Target, 6-carboxy-5,6,7,8-tetrahydropterin synthase or one domain of it: MICLKEFDFDAAHFLPNYNGKCEHLHGHTYKLVVKVEGTPDHEGMVLDFVRFKNLVKELVVSKLDHAFINDILPQPSAENIAVWVWQQLETPLHGPNYHLFEVEVWETKTSGIIYRGETC

Starting binder, a nanobody: QVQLQESGGGLVQAGGSLRLSCAGSGRTDGIFLWAWFRQAPGKEREFVSSISWSGSRTVYRDSVKGRFTIARDNAANAVYLQMNSLKPEDTAVYYCAALVSHEEDAYWGQGTQVTVSS

Backbone model:
């Protein structure tokens, strides 16, 4: 059983090594989707949605929203943002009956990255 | 759309100070981040500093940390860059930029020249 929460944040970046030009400062309203997989506990829940929301807001959204992402990640691609988000959430979203299943980072309504914790 | 106008540039001796201003006008209600960039002759435009619209987050290029301070005035729809301990290497055209929610491209001012003589 999968429970999920969606979040929005505004952030900016530039890609200094993309085609050798650095004058393209970009902003996105990102959509973040976080999915936790597990089984219902003794209260019939995989994970309490208020606790889930507060963890993601505190550990991820509060750090990315209204941020210049190049300060956090030297290569601020959606792929690298998704990996960074996973790294922040994997331990806090791990419990006896659940674990982090998936992170999605969408730069636009049609362009997104889905990451499930793969190691290279 | 957002219009940005920089001011406060000029000629200053090394070790001196300048305060840059950038005034925003037009549809400013969606701005989430202000930034300063600079471009020296023959070089790429480079990031200098940014501040979130709320003022709660500031970022500085390493080479200006401790010398430059970014600030925002909500009532004026303006962003400022206080530049202290200026060096000849700080000589550039300084550009203000604003990022707006749901828009990918930044808005840019026309720039203000800063020249630091030795």
């Amino acid at each position: 059983m999968i429970c999920l929460k969606e979040f929005d944040f505004d952030a900016a970046h530039f890609l200094p090594n993309y085609n050798g030009k650095c004058e393209h400062l970009h902003g996105h309203t990102y959509k973040l989707v976080v999915k936790v997989e597990g089984t219902p506990d003794h209260e019939g829940m995989v994970l309490d949605f208020v606790r889930f929301k507060n963890l993601v807001k505190e550990l991820v959204v509060s750090k990315l929203d209204h941020a210049f992402i190049n300060d956090i990640l030297p290569q601020p691609s959606a792929e690298n943002i998704a990996v960074w988000v996973w790294q922040q959430l994997e331990t806090p979203l791990h419990g006896p009956n659940y674990h982090l299943f998936e992170v999605e980072v969408w730069e636009t309504k049609t362009s997104g990255i889905i990451y499930r914790g793969e190691t290279c | 759309q957002v219009q940005l106008q920089e001011s406060g540039g000029g000629l200053v001796q090394a070790g001196g100070s300048l305060r840059l201003s950038c005034a925003g006008s037009g549809r400013t209600d969606g701005i989430f981040l202000w930034a300063w960039f600079r471009q020296a002759p023959g070089k790429e435009r480079e990031f200098v500093s940014s501040i979130s619209w709320s003022g709660s987050r500031t970022v500085y290029r390493d080479s200006v940390k401790g010398r430059f301070t970014i600030a925002r005035d909500n009532a004026a729809n303006a962003v400022y860059l206080q530049m202290n301990s200026l060096k000849p290497e700080d000589t550039a055209v300084y550009y203000c930029a604003a990022l707006v929610s749901h828009e990918e491209d930044a808005y840019w001012g026309q720039g203000t020249q800063v020249t630091v003589s030795s």

The site on the target includes strand residues D10–A12 and H26–T29, loop residues F14, K21–E23, L25 and D65–F68, and helix residues S62 and D71. All structures and binding effects here are computed, not measured in a laboratory. Numbering is sequential along each chain, not an antibody scheme. Every mutation is in the binder, and each candidate is compared with the parent, the best design so far.

## Candidate 1

Does binding get worse or better with F32R, R57H and A106L?

Result: Worse, by prediction. In the parent, F32 of CDR1 lies against target D10, A11, A12 and H66. R57 of CDR2 hydrogen-bonds to the backbone of target S62 and K63, and A106 of CDR3 touches target L25. The candidate has no reliable pose, and no single mutation can be blamed.

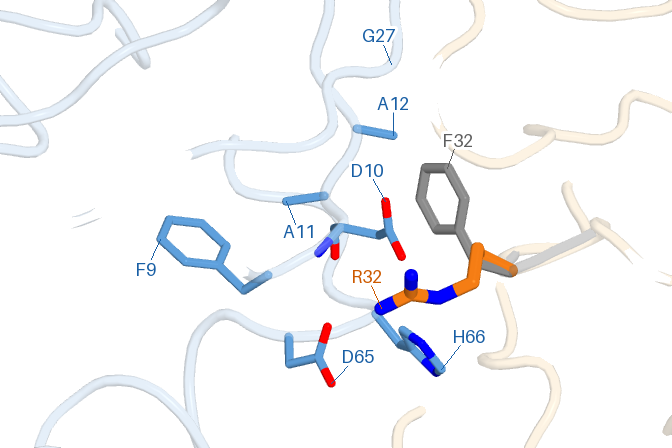
F32R laid onto the parent's pose near target D10–A12 and H66, with the old side chain gray, the new one orange and target residues blue. In every panel, a dashed line is a polar contact in that particular model; a bond that most other predictions lack is treated as absent in the text.

## Candidate 2

Is L33Y a good or a bad idea for binding?

Result: A bad idea; predicted binding drops. L33 of CDR1 touches target A67, while the tyrosine version cannot be placed with confidence. A larger ring with a polar hydroxyl may suit this nonpolar spot poorly.

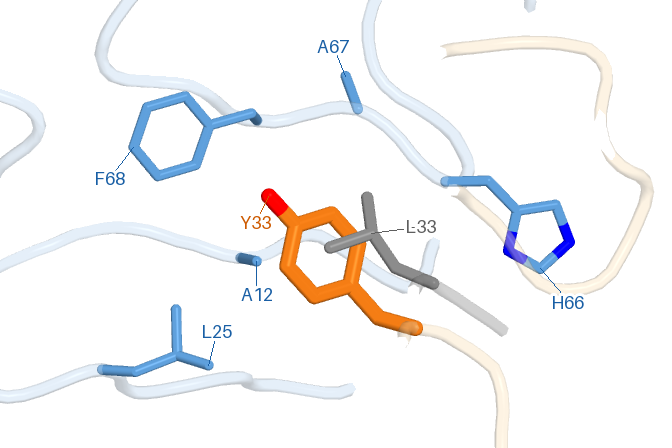
L33Y near target L25, A67 and F68.

## Candidate 3

What do S54R, L99I and H102G do to affinity?

Result: They raise predicted affinity, and this becomes the parent. In CDR3, I99 keeps leucine's contacts with target A12 and L25 and adds H26 and G27. G102 gives up histidine's hydrogen bonds to target T29, while position 54 makes no lasting contact either way.

Binder L33, S50 and W53 gain contacts with target L25, F68 and H66 respectively, and binder R57 leaves target K63. Better nonpolar packing may outweigh the lost bonds, though the credit cannot be divided.

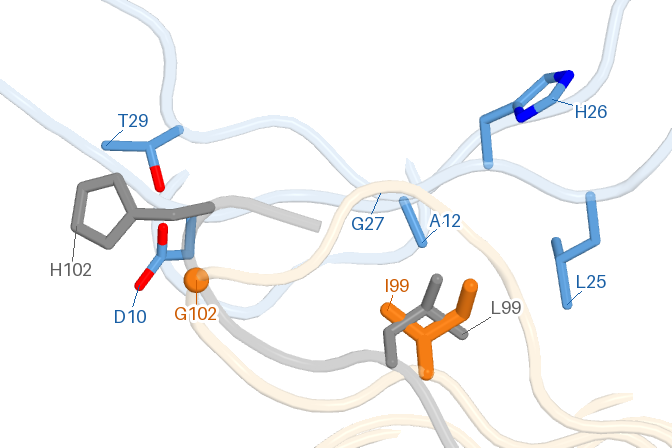
L99I and H102G near target A12, L25, G27 and T29.

## Candidate 4

Relative to the parent, is S50K a tighter or a looser binder?

Result: Far looser, as modelled. The small S50 of CDR2 sits against target F68, and lysine leaves no dependable pose. A long, charged side chain probably fits badly beside that ring.

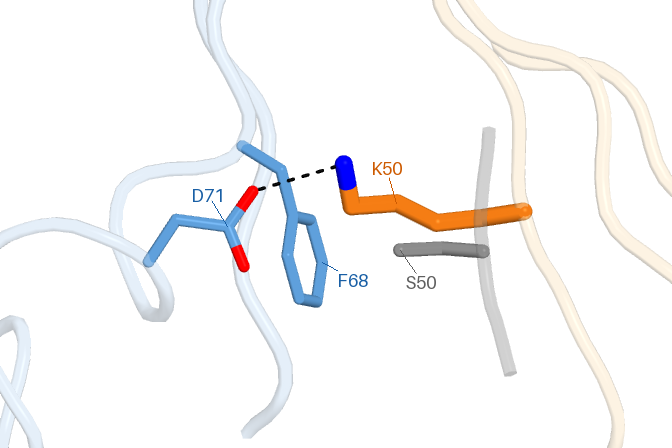
S50K near target F68 and D71.

## Candidate 5

Do L33V, W53Y, E104Q and A106Y favour binding or disfavour it?

Result: They strongly disfavour predicted binding. In the parent, L33 and A106 both touch target L25, W53 meets target H66, and E104 bonds to the backbone of target G27. No credible pose emerges. Reshaping the cover over target L25 could be responsible, but nothing isolates it.

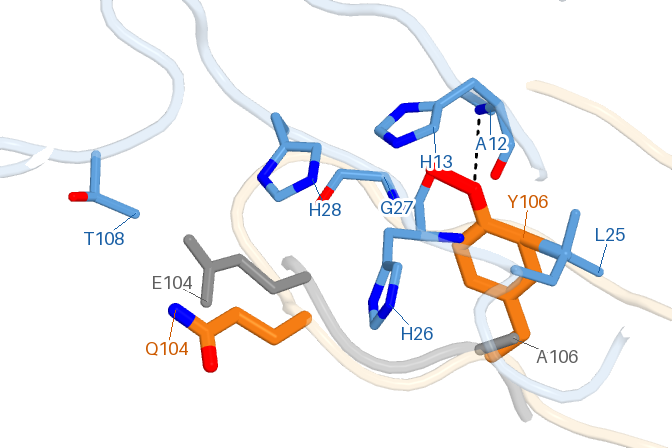
E104Q and A106Y near target L25–H28.

## Candidate 6

Does binding get worse or better with E104Y?

Result: Most likely neither, by prediction, so the parent stays. This CDR3 position keeps its backbone-to-backbone hydrogen bond with target G27, and the ring now rests against target H26 and H28. A main-chain bond needs no particular side chain, which may explain the tolerance.

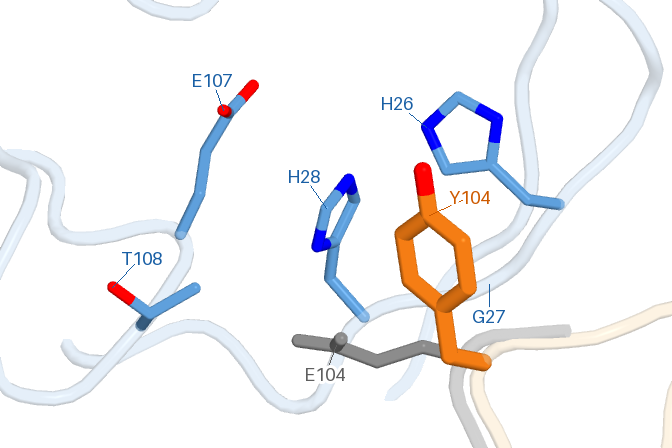
E104Y near target H26, G27 and H28.

## Candidate 7

Are D29E, L33F, W34Y and S52T a good or a bad idea?

Result: Neither, really. Predicted binding holds steady, and the parent stays. F33 keeps leucine's contacts with target L25 and F68 and adds A12. T52 only grazes target H66, A67 and F68, while binder positions 29 and 34 make no lasting contact. Since phenylalanine is tolerated here, tyrosine's earlier trouble may lie in its hydroxyl, although the background differs.

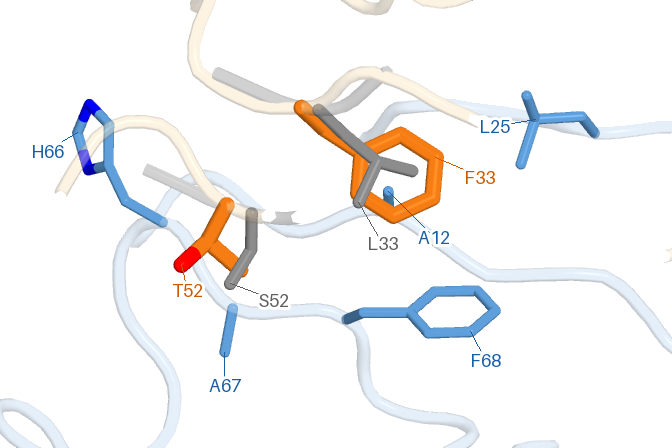
L33F and S52T near target A12, L25 and H66–F68.

## Candidate 8

What do R57V, V59S, I99L and G102R do to affinity?

Result: They lower predicted affinity sharply. The parent's R57 forms a salt bridge with target D71, and its V59 lies against target F68 and D71. Valine cannot make that bridge, and serine offers less nonpolar surface. However, the two CDR3 mutations may also contribute, and there is no trustworthy pose to inspect.

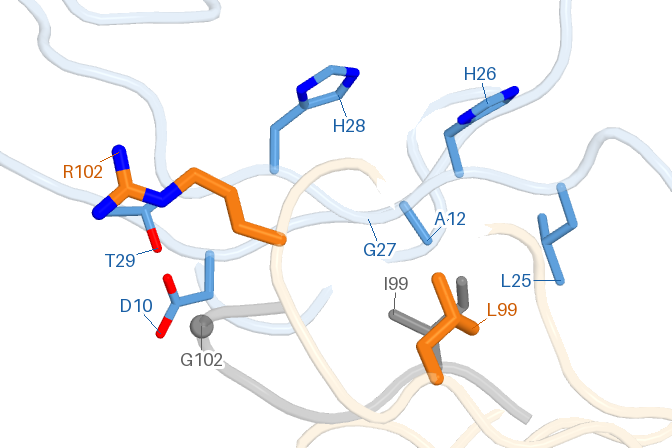
I99L and G102R near target D10, A12 and L25–T29.

## Candidate 9

Is G102Q a tighter or a looser binder than the parent?

Result: Looser, as modelled. G102 only brushes target D10 and T29, and with glutamine the pose becomes uncertain. Glycine's flexibility may help CDR3 settle. Size alone is an unlikely explanation, since the starting histidine was accommodated.

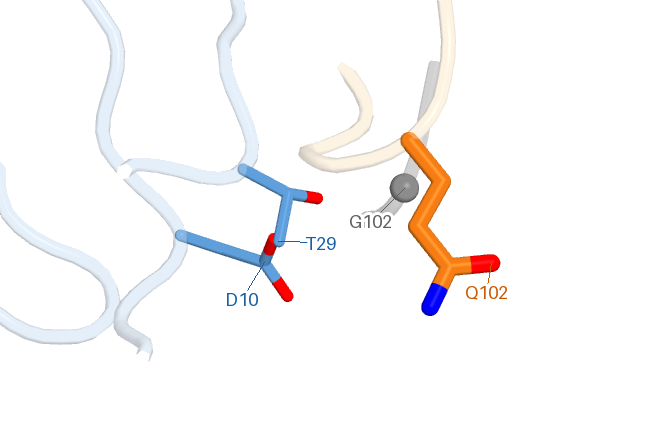
G102Q laid onto the parent's pose near target D10 and T29.

## Candidate 10

Does E104R favour binding or disfavour it?

Result: Neither, the prediction suggests, and the parent stays. R104 touches target H26 and keeps the backbone bond with target G27, though binder S101 loses its hydrogen bond to target D10. Even a reversed charge is tolerated, again suggesting that the main chain matters most here.

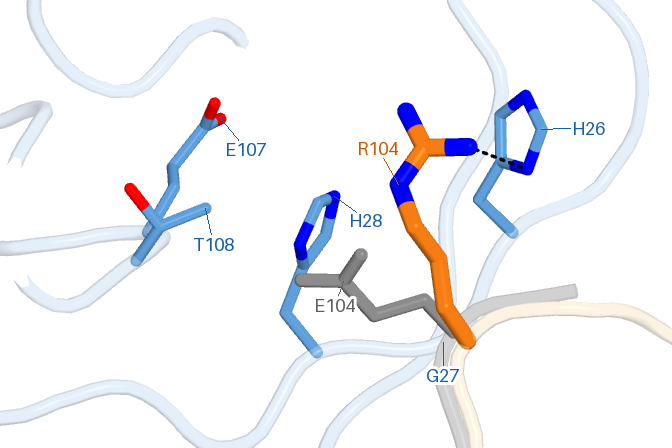
E104R near target H26, G27 and H28.

## Candidate 11

Does binding get worse or better with S52T alone?

Result: Better, by prediction, and this becomes the parent. In CDR2, S52 grazes target H66, while T52 also grazes target F68. Binder E104 loses some packing against target G27. The added methyl may fill a small gap, but such light contacts hardly explain the gain. The other mutations in candidate 7 apparently offset this benefit.

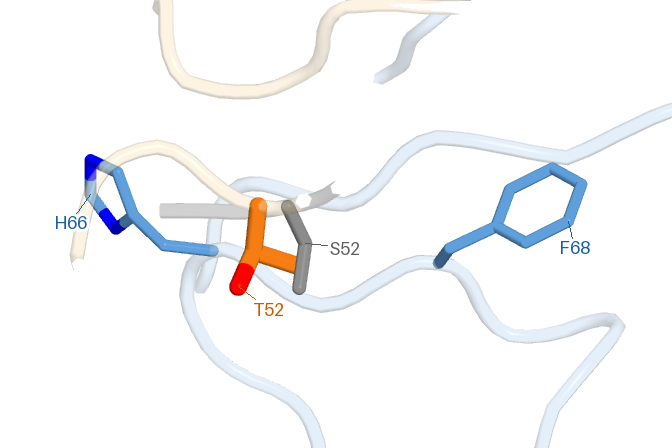
S52T near target H66 and F68.

## Candidate 12

Is A106W a good or a bad idea for binding?

Result: A bad idea; predicted binding drops steeply. Tryptophan touches target L25 as alanine does, but the binder shifts. Binder F32, F37 and F47 lose target A12, F14 and F68 respectively, and new contacts elsewhere do not compensate. The bulky ring probably pushes the interface out of register.

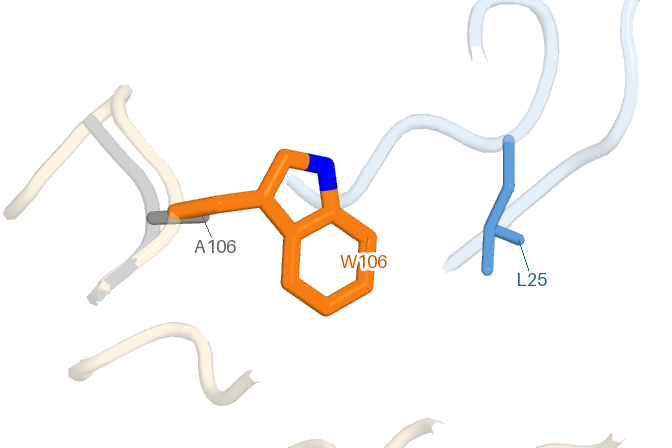
A106W near target L25, with the old binder laid onto the new pose.

## Candidate 13

What do F32R, V59L, G102A and E103R do to affinity?

Result: They lower predicted affinity greatly, leaving no reliable pose. The parent's F32 covers target D10–A12 and H66, and its V59 meets target F68 and D71. Binder G102 and E103 make only glancing contacts. F32R features in a second loss, again without being isolated.

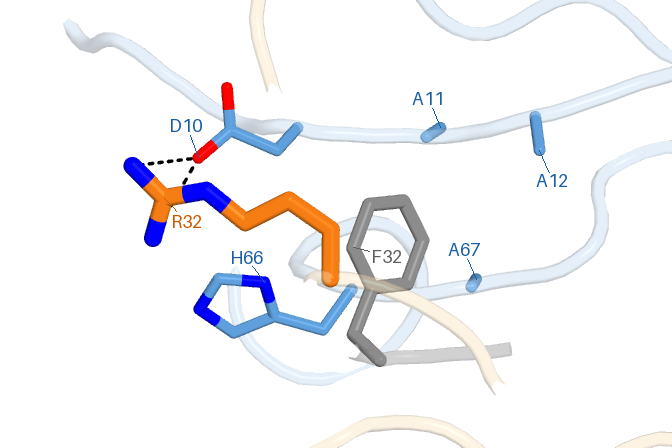
F32R near target D10–A12 and H66.

## Candidate 14

Is F32V a tighter or a looser binder than the parent?

Result: Far looser, as modelled, with no convincing pose. Valine is nonpolar too, but probably too short to span target D10–A12 and H66 as phenylalanine does. This single mutation suggests that the broad, flat ring matters.

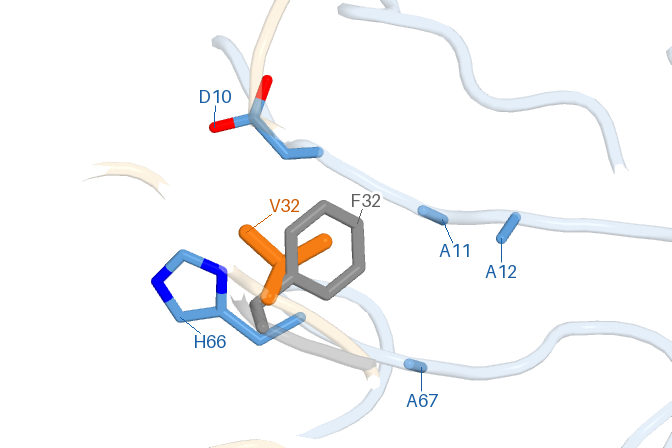
F32V near target D10–A12 and H66.

## Candidate 15

Do F32T, A97M and I99F favour binding or disfavour it?

Result: They strongly disfavour predicted binding, and the pose is unresolved. Binder position 32 loses its ring again. Larger side chains also replace A97, which skims target L25, and I99, which lies against target A12, L25 and H26. The missing ring could suffice, though crowding may add to it.

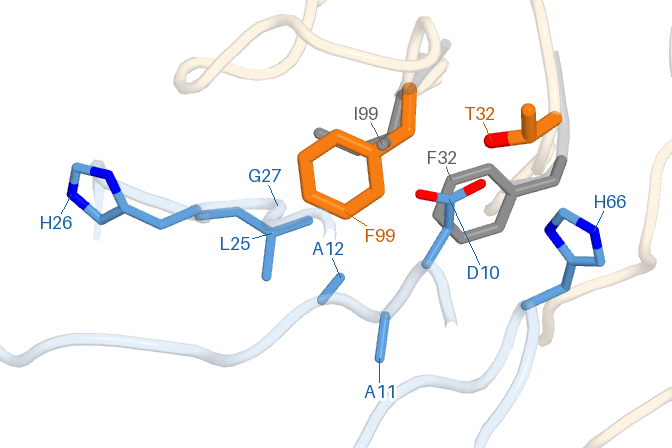
I99F and F32T near target D10–A12, L25 and H66.

## Candidate 16

Does binding get worse or better with D29E, W53L, G55L and A106P?

Result: Better, by prediction, and this becomes the parent. P106 keeps alanine's contact with target L25, L55 newly grazes target S62, and binder positions 29 and 53 have no lasting contact before or after.

The binder's framework engages further: F37 touches target E23, E44 touches target C22, and the backbone of F47 hydrogen-bonds to target E23. Compact, rigid proline may steady CDR3, but no mutation can claim the gain alone.

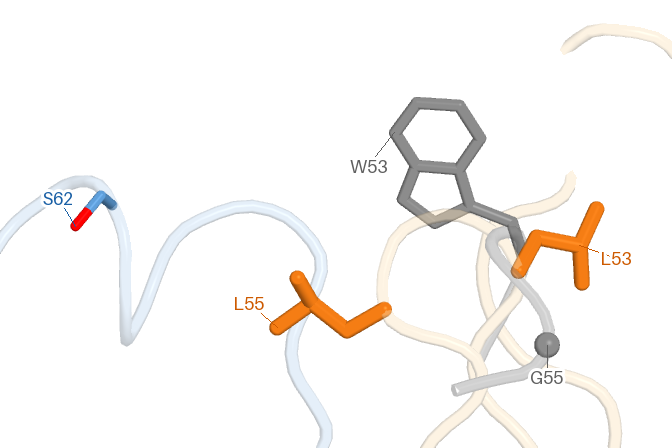
G55L and W53L, with target S62 drawn and the old binder laid onto the new pose.

## Candidate 17

Are L33F, S50T, T52V and P106H a good or a bad idea?

Result: A bad idea; predicted binding falls sharply, and no pose is dependable. In the parent, L33 touches target L25 and F68, S50 touches target F68, T52 touches target A67, and P106 touches target L25. Added bulk may crowd this patch. L33F is tolerated in candidate 7, so suspicion leans toward the others or the combination.

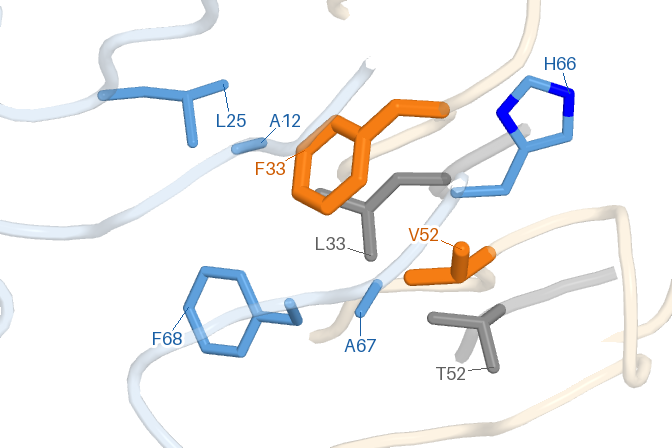
L33F and T52V near target L25, A67 and F68.

## Candidate 18

What do L33M, T52I, R54V and P106W do to affinity?

Result: They lower predicted affinity greatly, and the binder shifts. M33 trades target L25 and F68 for A12, and I52 trades target A67 for A12, H66 and F68. Position 54 stays marginal, and W106 still touches target L25. Binder F32 loses target A12 and H66, while binder F37 loses target F14. The resemblance to candidate 12 points toward tryptophan, without proving it.

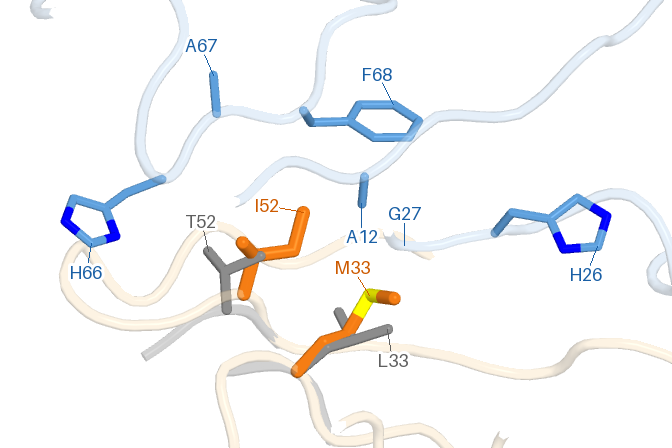
T52I and L33M near target A12 and H66–F68, with the old binder laid onto the new pose.

## The final design

The best design is candidate 16: QVQLQESGGGLVQAGGSLRLSCAGSGRTEGIFLWAWFRQAPGKEREFVSSITLRLSRTVYRDSVKGRFTIARDNAANAVYLQMNSLKPEDTAVYYCAAIVSGEEDPYWGQGTQVTVSS

It carries D29E, S52T, W53L, S54R, G55L, L99I, H102G and A106P. It is predicted to bind far better than the start, with moderate confidence in the modelled interface.

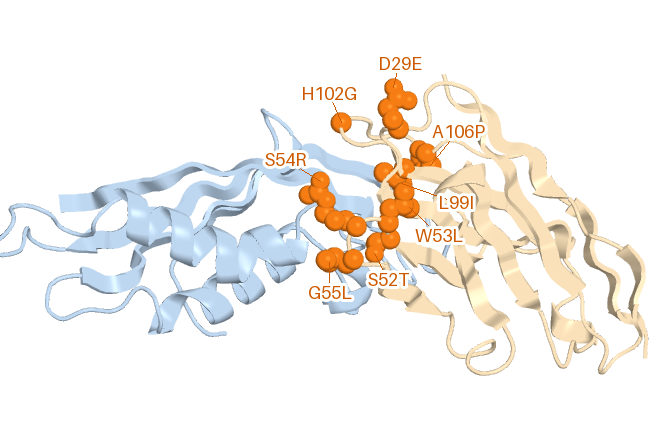
The whole final complex, with the target pale blue, the binder pale orange and side chains that differ from the start as orange spheres.

## What does this target want from a binder?

The predictions favor closely fitted nonpolar contacts. Binder F32 supplies an aromatic ring across target D10–A12 and H66. Binder L33, I99 and a compact residue at 106 surround target L25, while framework F37 and F47, never varied, cover target F14. Along target A67 and F68, the models favor small S50, threonine at 52 and nonpolar V59.

Polar contacts complete the modelled interface: binder R57 and R61 form salt bridges with target D71 and E23 respectively, and binder S101 hydrogen-bonds to target D10. Binder position 104 bonds to target G27 through its backbone and accepts glutamate, tyrosine or arginine. Glycine is preferred over glutamine at binder position 102.

In the binder, the predictions argue against removing the ring at 32, and against tyrosine at 33, lysine at 50 and tryptophan at 106.